# Shaping a minibinder against a VRR-NUC domain

The starting design is a helical minibinder of 84 residues, and its target is a VRR-NUC domain-containing protein from Hyphomicrobiales. All structures and binding outcomes here come from a prediction model, not from experiments.

Target: MERTKETDIQRAICDYLALKGYFFWRQNTGGMFREGRYFSLPKYSMRGIPDIILIKGGRFIGIEVKNKTGKLSPHQADFARECVKNGGDYIVAKSIDDVQAAGL

Starting design: PSLEEMIKKEKEIEELVKKARENVEKVKYSELMEAIKFITIALVGEKMSKRILDNVKDLTPGNLLLTLIALFSQFKELIKEAKQ

The binder's helix 4 lies across target strand residues W25 and F60 and reaches the target helix bearing F79, E82, C83 and N86. Binder helix 3 and the following loop cover target F23 and I55, while binder R21, in helix 1, forms a salt bridge with target E82.

Each round alters the best design so far, called the parent, and is compared with it.

## Round 1: L66→K

Binder L66, in helix 4, rests against target F60, E82, C83 and N86. What happens with lysine here?

Prediction: The variant ranks far worse, with no reliable placement on the target. Although target E82 offers an opposite charge, burying lysine beside F60 and C83 probably costs too much.

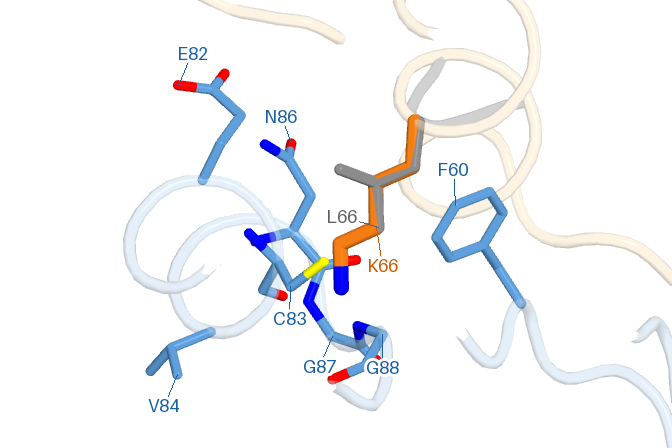
L66→K overlaid on the parent's pose near target F60, E82, C83 and N86, with the old side chain gray, the new one orange and target residues blue. Each close-up shows one of several predicted models, with close polar atoms joined by dashes; only those that persist from model to model count as bonds in the text.

## Round 2: R51→M

Binder R51, in helix 3, leans on target F23. How does uncharged methionine compare?

Prediction: The ranking is about the same, and the parent stays. Methionine also meets target F23, suggesting that this contact needs no charge.

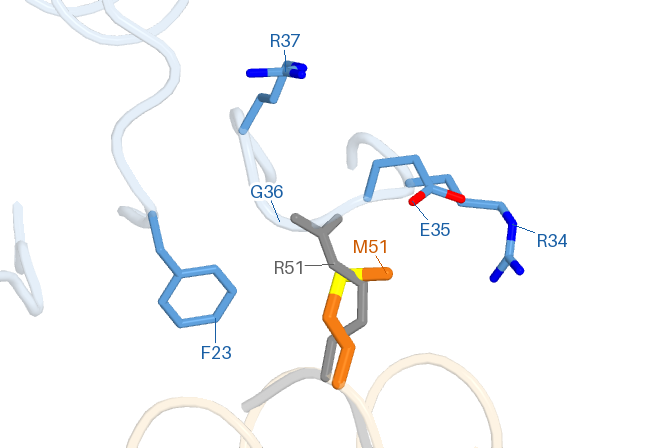
R51→M beside target F23 and R34 to R37.

## Round 3: L71→R

Binder L71, in helix 4, lies against target W25. What does arginine do in its place?

Prediction: It ranks far worse, and the model finds no convincing complex. Arginine can stack on tryptophan, but this spot probably shields its charge from water without supplying a partner.

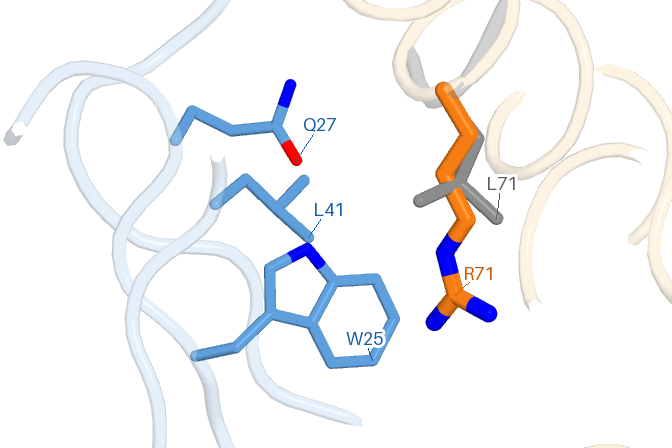
L71→R overlaid on the parent's pose near target W25, Q27 and L41.

## Round 4: I52→F, Q74→I, E77→Y

Binder I52, in helix 3, touches target F23, W25 and F39. In helix 4, Q74 hydrogen-bonds to the backbone of target Q27 and P42 and contacts L41, P42 and M46, while E77 meets target Y44. How do three more hydrophobic residues fare?

Prediction: The ranking barely moves, so the parent stands. F52 keeps target F23 and W25 and trades F39 for F33, I74 touches only target Q27, and Y77 grazes target Y44. Binder S73 gains a hydrogen bond to target Q27, so gains and losses may cancel.

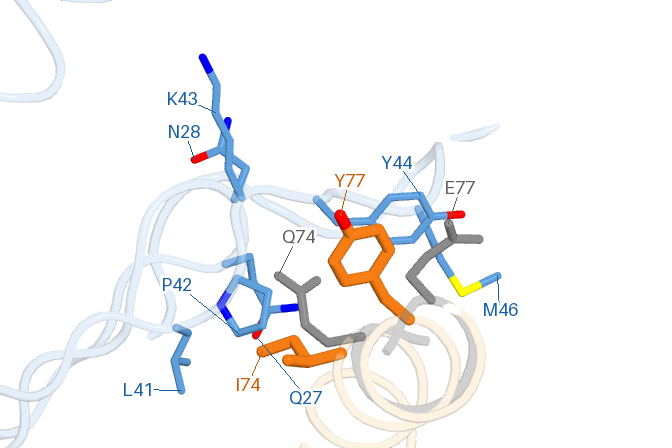
Q74→I and E77→Y near target Q27, L41, P42, Y44 and M46.

## Round 5: L66→M

Binder L66 sits among target F60, E82, C83 and N86. How does methionine suit this site?

Prediction: The design ranks better and becomes the parent. M66 keeps those neighbours and adds target F79. Its longer, flexible nonpolar chain probably fills the pocket more fully, though binder R21 and N63 each give up a hydrogen bond.

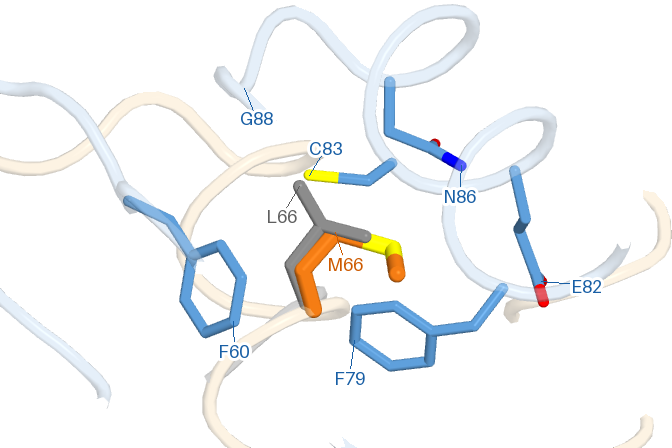
L66→M among target F60, F79, E82, C83 and N86.

## Round 6: I52→V, K76→S, K80→A

Binder I52 contacts target F23, W25 and F39, whereas K76 and K80, in helix 4, make no lasting target contact. What follows from shortening all three?

Prediction: This version ranks better, and all three changes carry forward. The binder shifts, V52 touches only target F23, and S76 and A80 stay clear of the target. Binder Q74 loses its bond to the backbone of target Q27 and now bonds to that of N28. The contacts do not explain the gain, and no single change can take the credit.

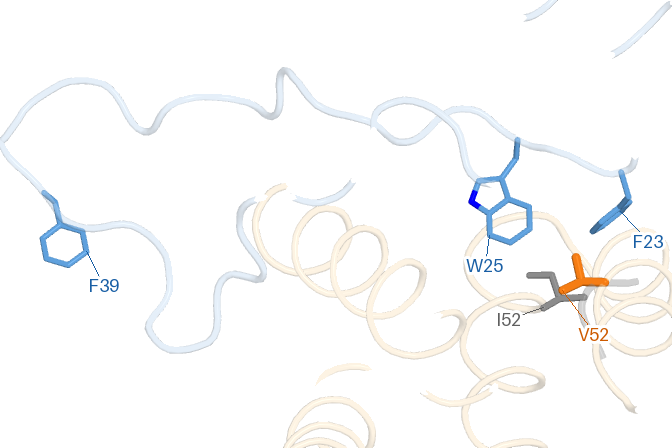
I52→V near target F23, W25 and F39.

## Round 7: G62→Y

Binder G62, early in helix 4, only brushes target N86. What is the effect of a tyrosine ring?

Prediction: The result ranks far worse. Y62 presses on target N86, the binder moves, and its N63 loses hydrogen bonds to the backbone of target F60 and G87. The added bulk seems to pry this end of the helix away.

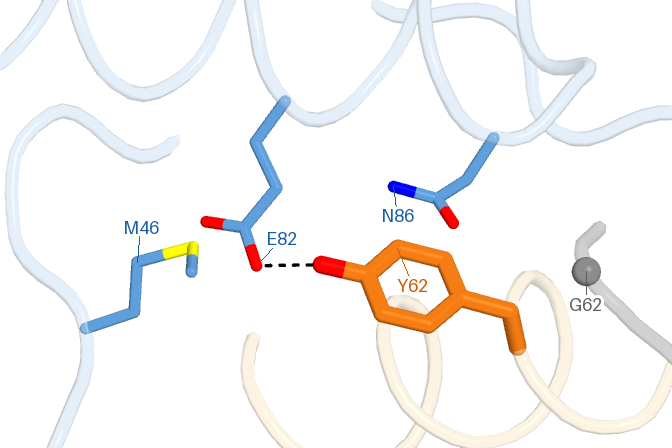
G62→Y with target M46, E82 and N86.

## Round 8: E14→P, K18→R, L71→F

Binder E14 and K18, in helix 1, have no steady target partner, and L71 touches target W25. How does this trio of changes fare?

Prediction: It ranks worse. F71 still meets target W25 and the other two remain out of contact, but the binder shifts and its A70 leaves target I53. Proline may disturb helix 1, or phenylalanine may crowd the interface; this round cannot separate them.

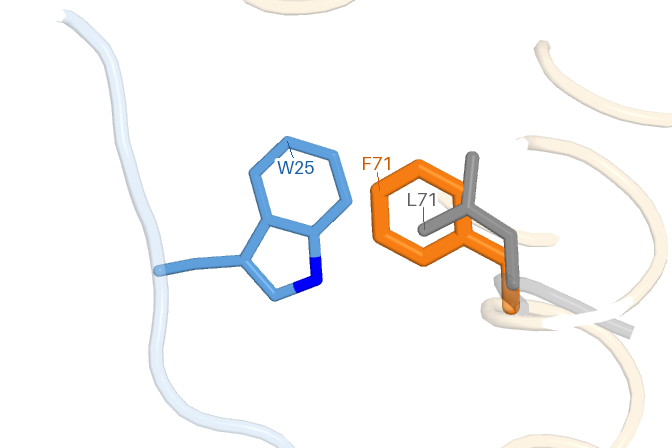
L71→F beside target W25.

## Round 9: N63→D, A70→S, E77→Q

In helix 4, binder N63 contacts target R59 and F60 and hydrogen-bonds to the backbone of F60, N86 and G87. Binder A70 touches target I53 and F60, and its backbone bonds to target Q27. Binder E77 has no steady partner in this parent. What do three near-matches in size do?

Prediction: Together they rank far worse. The binder repositions, and none of the new residues holds a target contact. Aspartate lacks asparagine's side-chain hydrogen-bond donor, and serine brings a hydroxyl into a nonpolar spot, so either could be responsible.

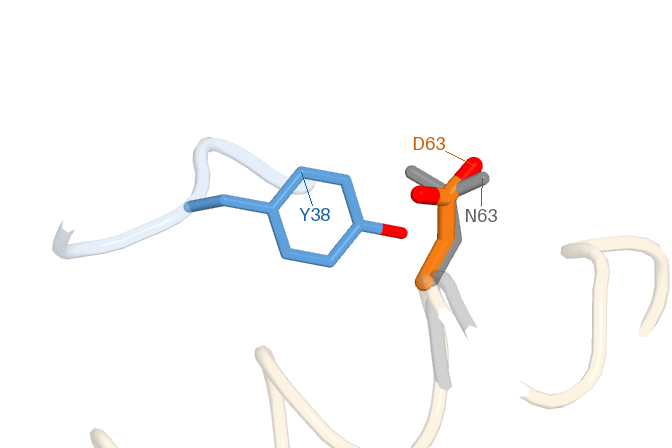
N63→D near target Y38, with the old binder overlaid on the variant's pose.

## Round 10: A70→F

Binder A70 sits against target I53 and F60. How does a large aromatic side chain compare?

Prediction: Phenylalanine ranks far worse. It reaches target W25, Q27, I49, P50 and I53, but the binder is displaced, and the contact with target F60 and the backbone bond to Q27 disappear. A small residue probably lets helix 4 settle close to the target's strands.

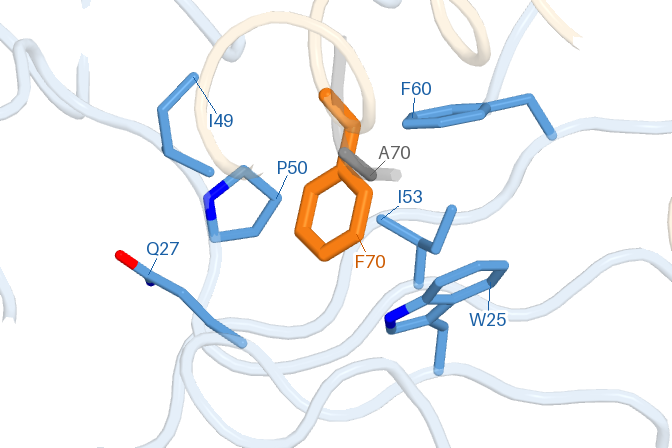
A70→F among target W25, Q27, I49, P50, I53 and F60.

## Round 11: G62→E

Binder G62 lies just within reach of target N86. What about glutamate here?

Prediction: This too ranks far worse. E62 contacts target N86, the binder shifts, and its N63 loses target R59 and the bond to G87. Since tyrosine disturbs the same contacts, lack of room is a likelier cause than charge.

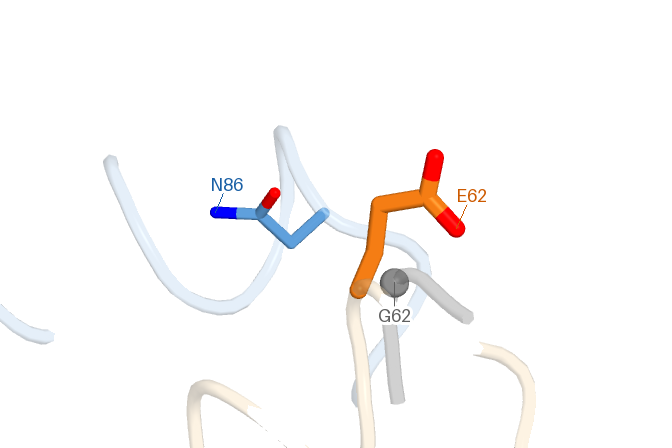
G62→E beside target N86.

## Round 12: L59→Q

Binder L59, in the loop before helix 4, covers target I55, G58 and R59. How does polar glutamine fare?

Prediction: The two rank about equally, and leucine stays. Q59 keeps only target G58 but hydrogen-bonds to its backbone, which may offset the lost packing.

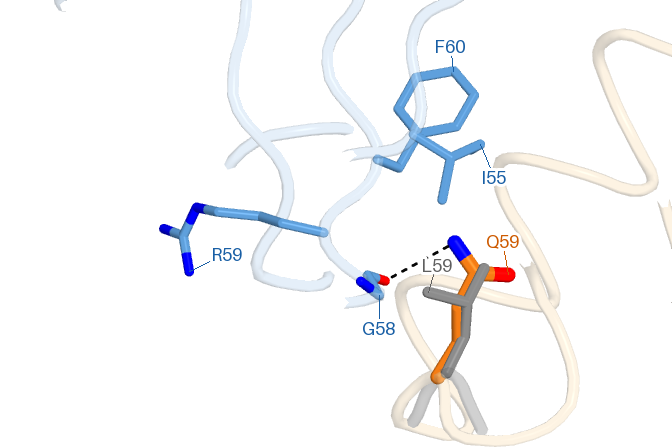
L59→Q near target I55, G58, R59 and F60.

## Round 13: G62→R, S73→A, Q74→V

Binder G62 skims target N86, S73 touches target M46 and I49, and Q74 meets target Q27 and bonds to the backbone of N28. What comes of changing all three helix 4 positions?

Prediction: The design ranks far worse and has no dependable binding arrangement. Arginine at 62 is a suspect, given rounds 7 and 11, but the other changes may contribute.

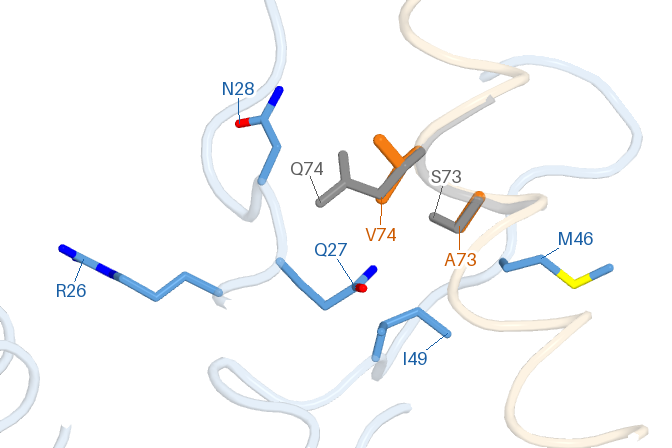
Q74→V and S73→A overlaid on the parent's pose near target Q27, N28, M46 and I49.

## Round 14: S73→K

Binder S73 lies beside target M46 and I49. What does a long, charged side chain do here?

Prediction: Lysine ranks worse. It keeps target I49 but loses M46, perhaps because its length and charge fit poorly against these nonpolar residues.

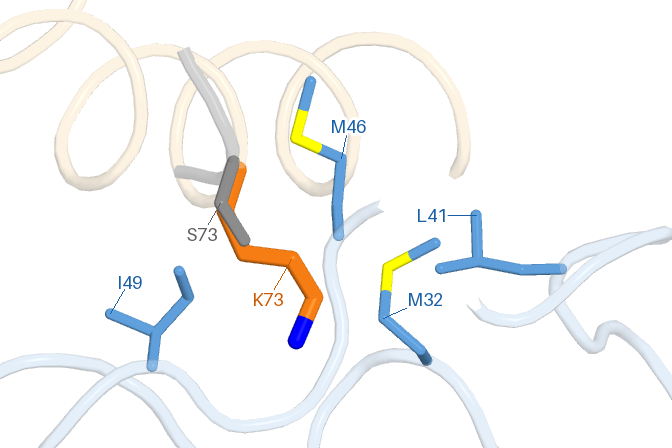
S73→K near target M32, L41, M46 and I49.

## Round 15: S73→V

Binder S73 again starts against target M46 and I49. How does nonpolar valine compare?

Prediction: It also ranks worse. V73 holds only target I49 and the binder shifts, though its Q74 regains a bond to the backbone of target Q27. Both lysine and valine are larger than serine and both lose M46, which points to limited space.

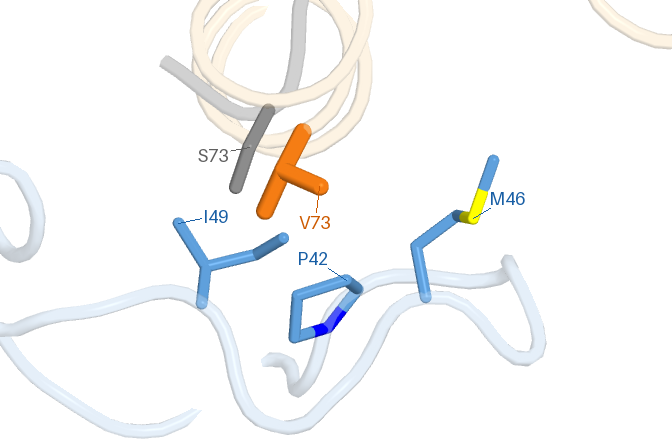
S73→V near target P42, M46 and I49.

## Round 16: R51→Y

Binder R51 rests on target F23. What happens when one ring faces another?

Prediction: The ranking holds roughly level, and arginine remains. Y51 touches target F23 as arginine and methionine do, so this position appears to accept varied chemistry.

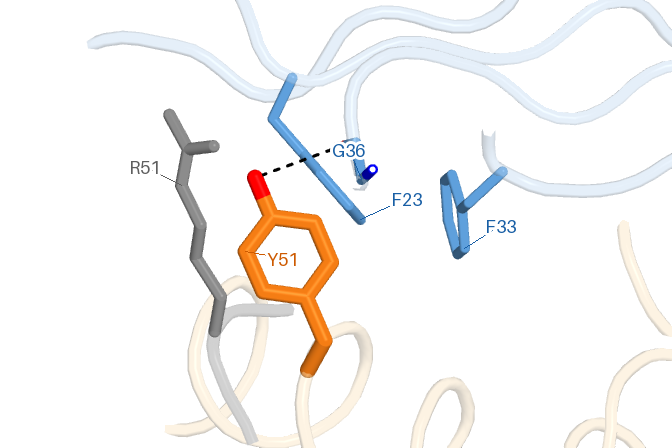
R51→Y near target F23, F33 and G36.

## Round 17: E14→D, R51→K, M66→L

Binder E14 makes no steady contact, R51 touches target F23, and M66 meets target F60, F79, E82, C83 and N86. How do three conservative changes add up?

Prediction: They rank about the same as the parent, which is kept. L66 loses target F79 and K51 hardly reaches target F23, while binder D14, E10 and S76 pick up target Y44. Those gains may compensate, or methionine may matter less in this parent than in round 5.

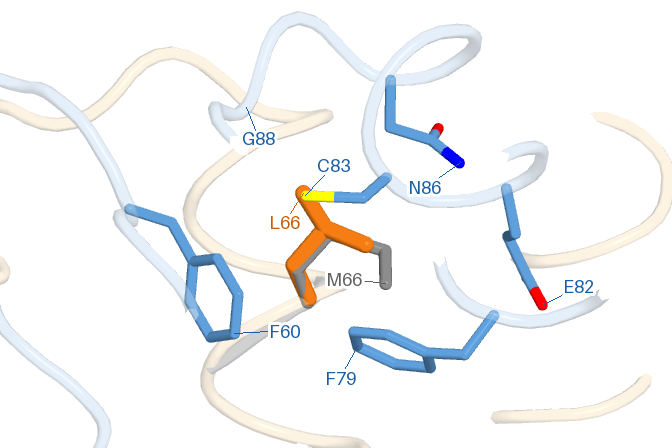
M66→L among target F60, F79, E82, C83 and N86.

## Round 18: G62→S, M66→R, E81→M

Binder G62 grazes target N86, M66 occupies the pocket by target F60 and F79, and E81, late in helix 4, has no steady contact here. What does this combination do?

Prediction: It ranks far worse, leaving the binder's position uncertain. A buried charge at 66 is a plausible cause, echoing round 1, although serine at 62 could also interfere.

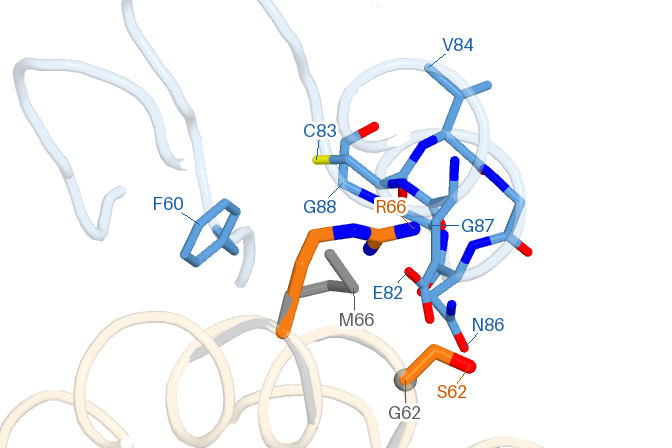
M66→R and G62→S overlaid on the parent's pose near target F60 and E82 to G88.

## Round 19: K18→I

Binder K18, in helix 1, has no lasting contact with the target. What does isoleucine do there?

Prediction: The ranking is essentially unchanged, and the parent stays. I18 makes no steady contact either, which likely explains the indifference.

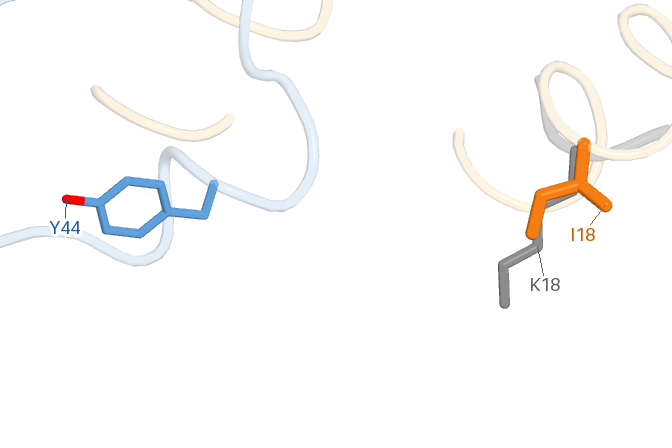
K18→I with target Y44.

## The resulting design

The best design is the one from round 6, carrying I52→V, L66→M, K76→S and K80→A. It ranks far better than the start, and its interface is predicted with confidence.

Final design: PSLEEMIKKEKEIEELVKKARENVEKVKYSELMEAIKFITIALVGEKMSKRVLDNVKDLTPGNLLMTLIALFSQFSELIAEAKQ

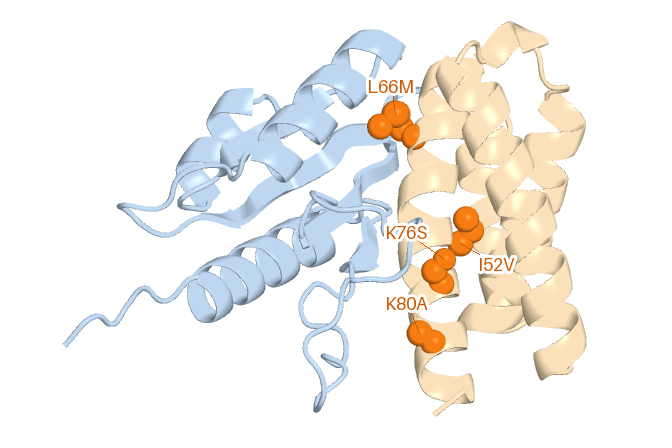
The whole final complex, with the target pale blue, the binder pale orange and side chains that differ from the start as orange spheres.

## What this target wants from a binder

The predictions favor an interface carried by helix 4, with nonpolar residues at two sites. Binder position 66 suits methionine, or leucine, in the pocket formed by target F60, F79, E82, C83 and N86, and position 71 suits leucine against target W25.

Around these, they favor small residues: glycine at 62 beside target N86, alanine at 70 over target I53 and F60, and serine at 73 by target M46 and I49. Binder N63 seems worth keeping for its bonds to the target backbone, though it is never changed alone. The best design also retains the salt bridge from binder R21 to target E82 and the bond from binder Q74 to target N28.

Binder positions 18, 51 and 59 look more forgiving, and V52, S76 and A80 are favored as a set. The predictions argue against positive charge at 66 or 71 and added bulk at 62, 70 or 73, even when the larger side chain touches more of the target.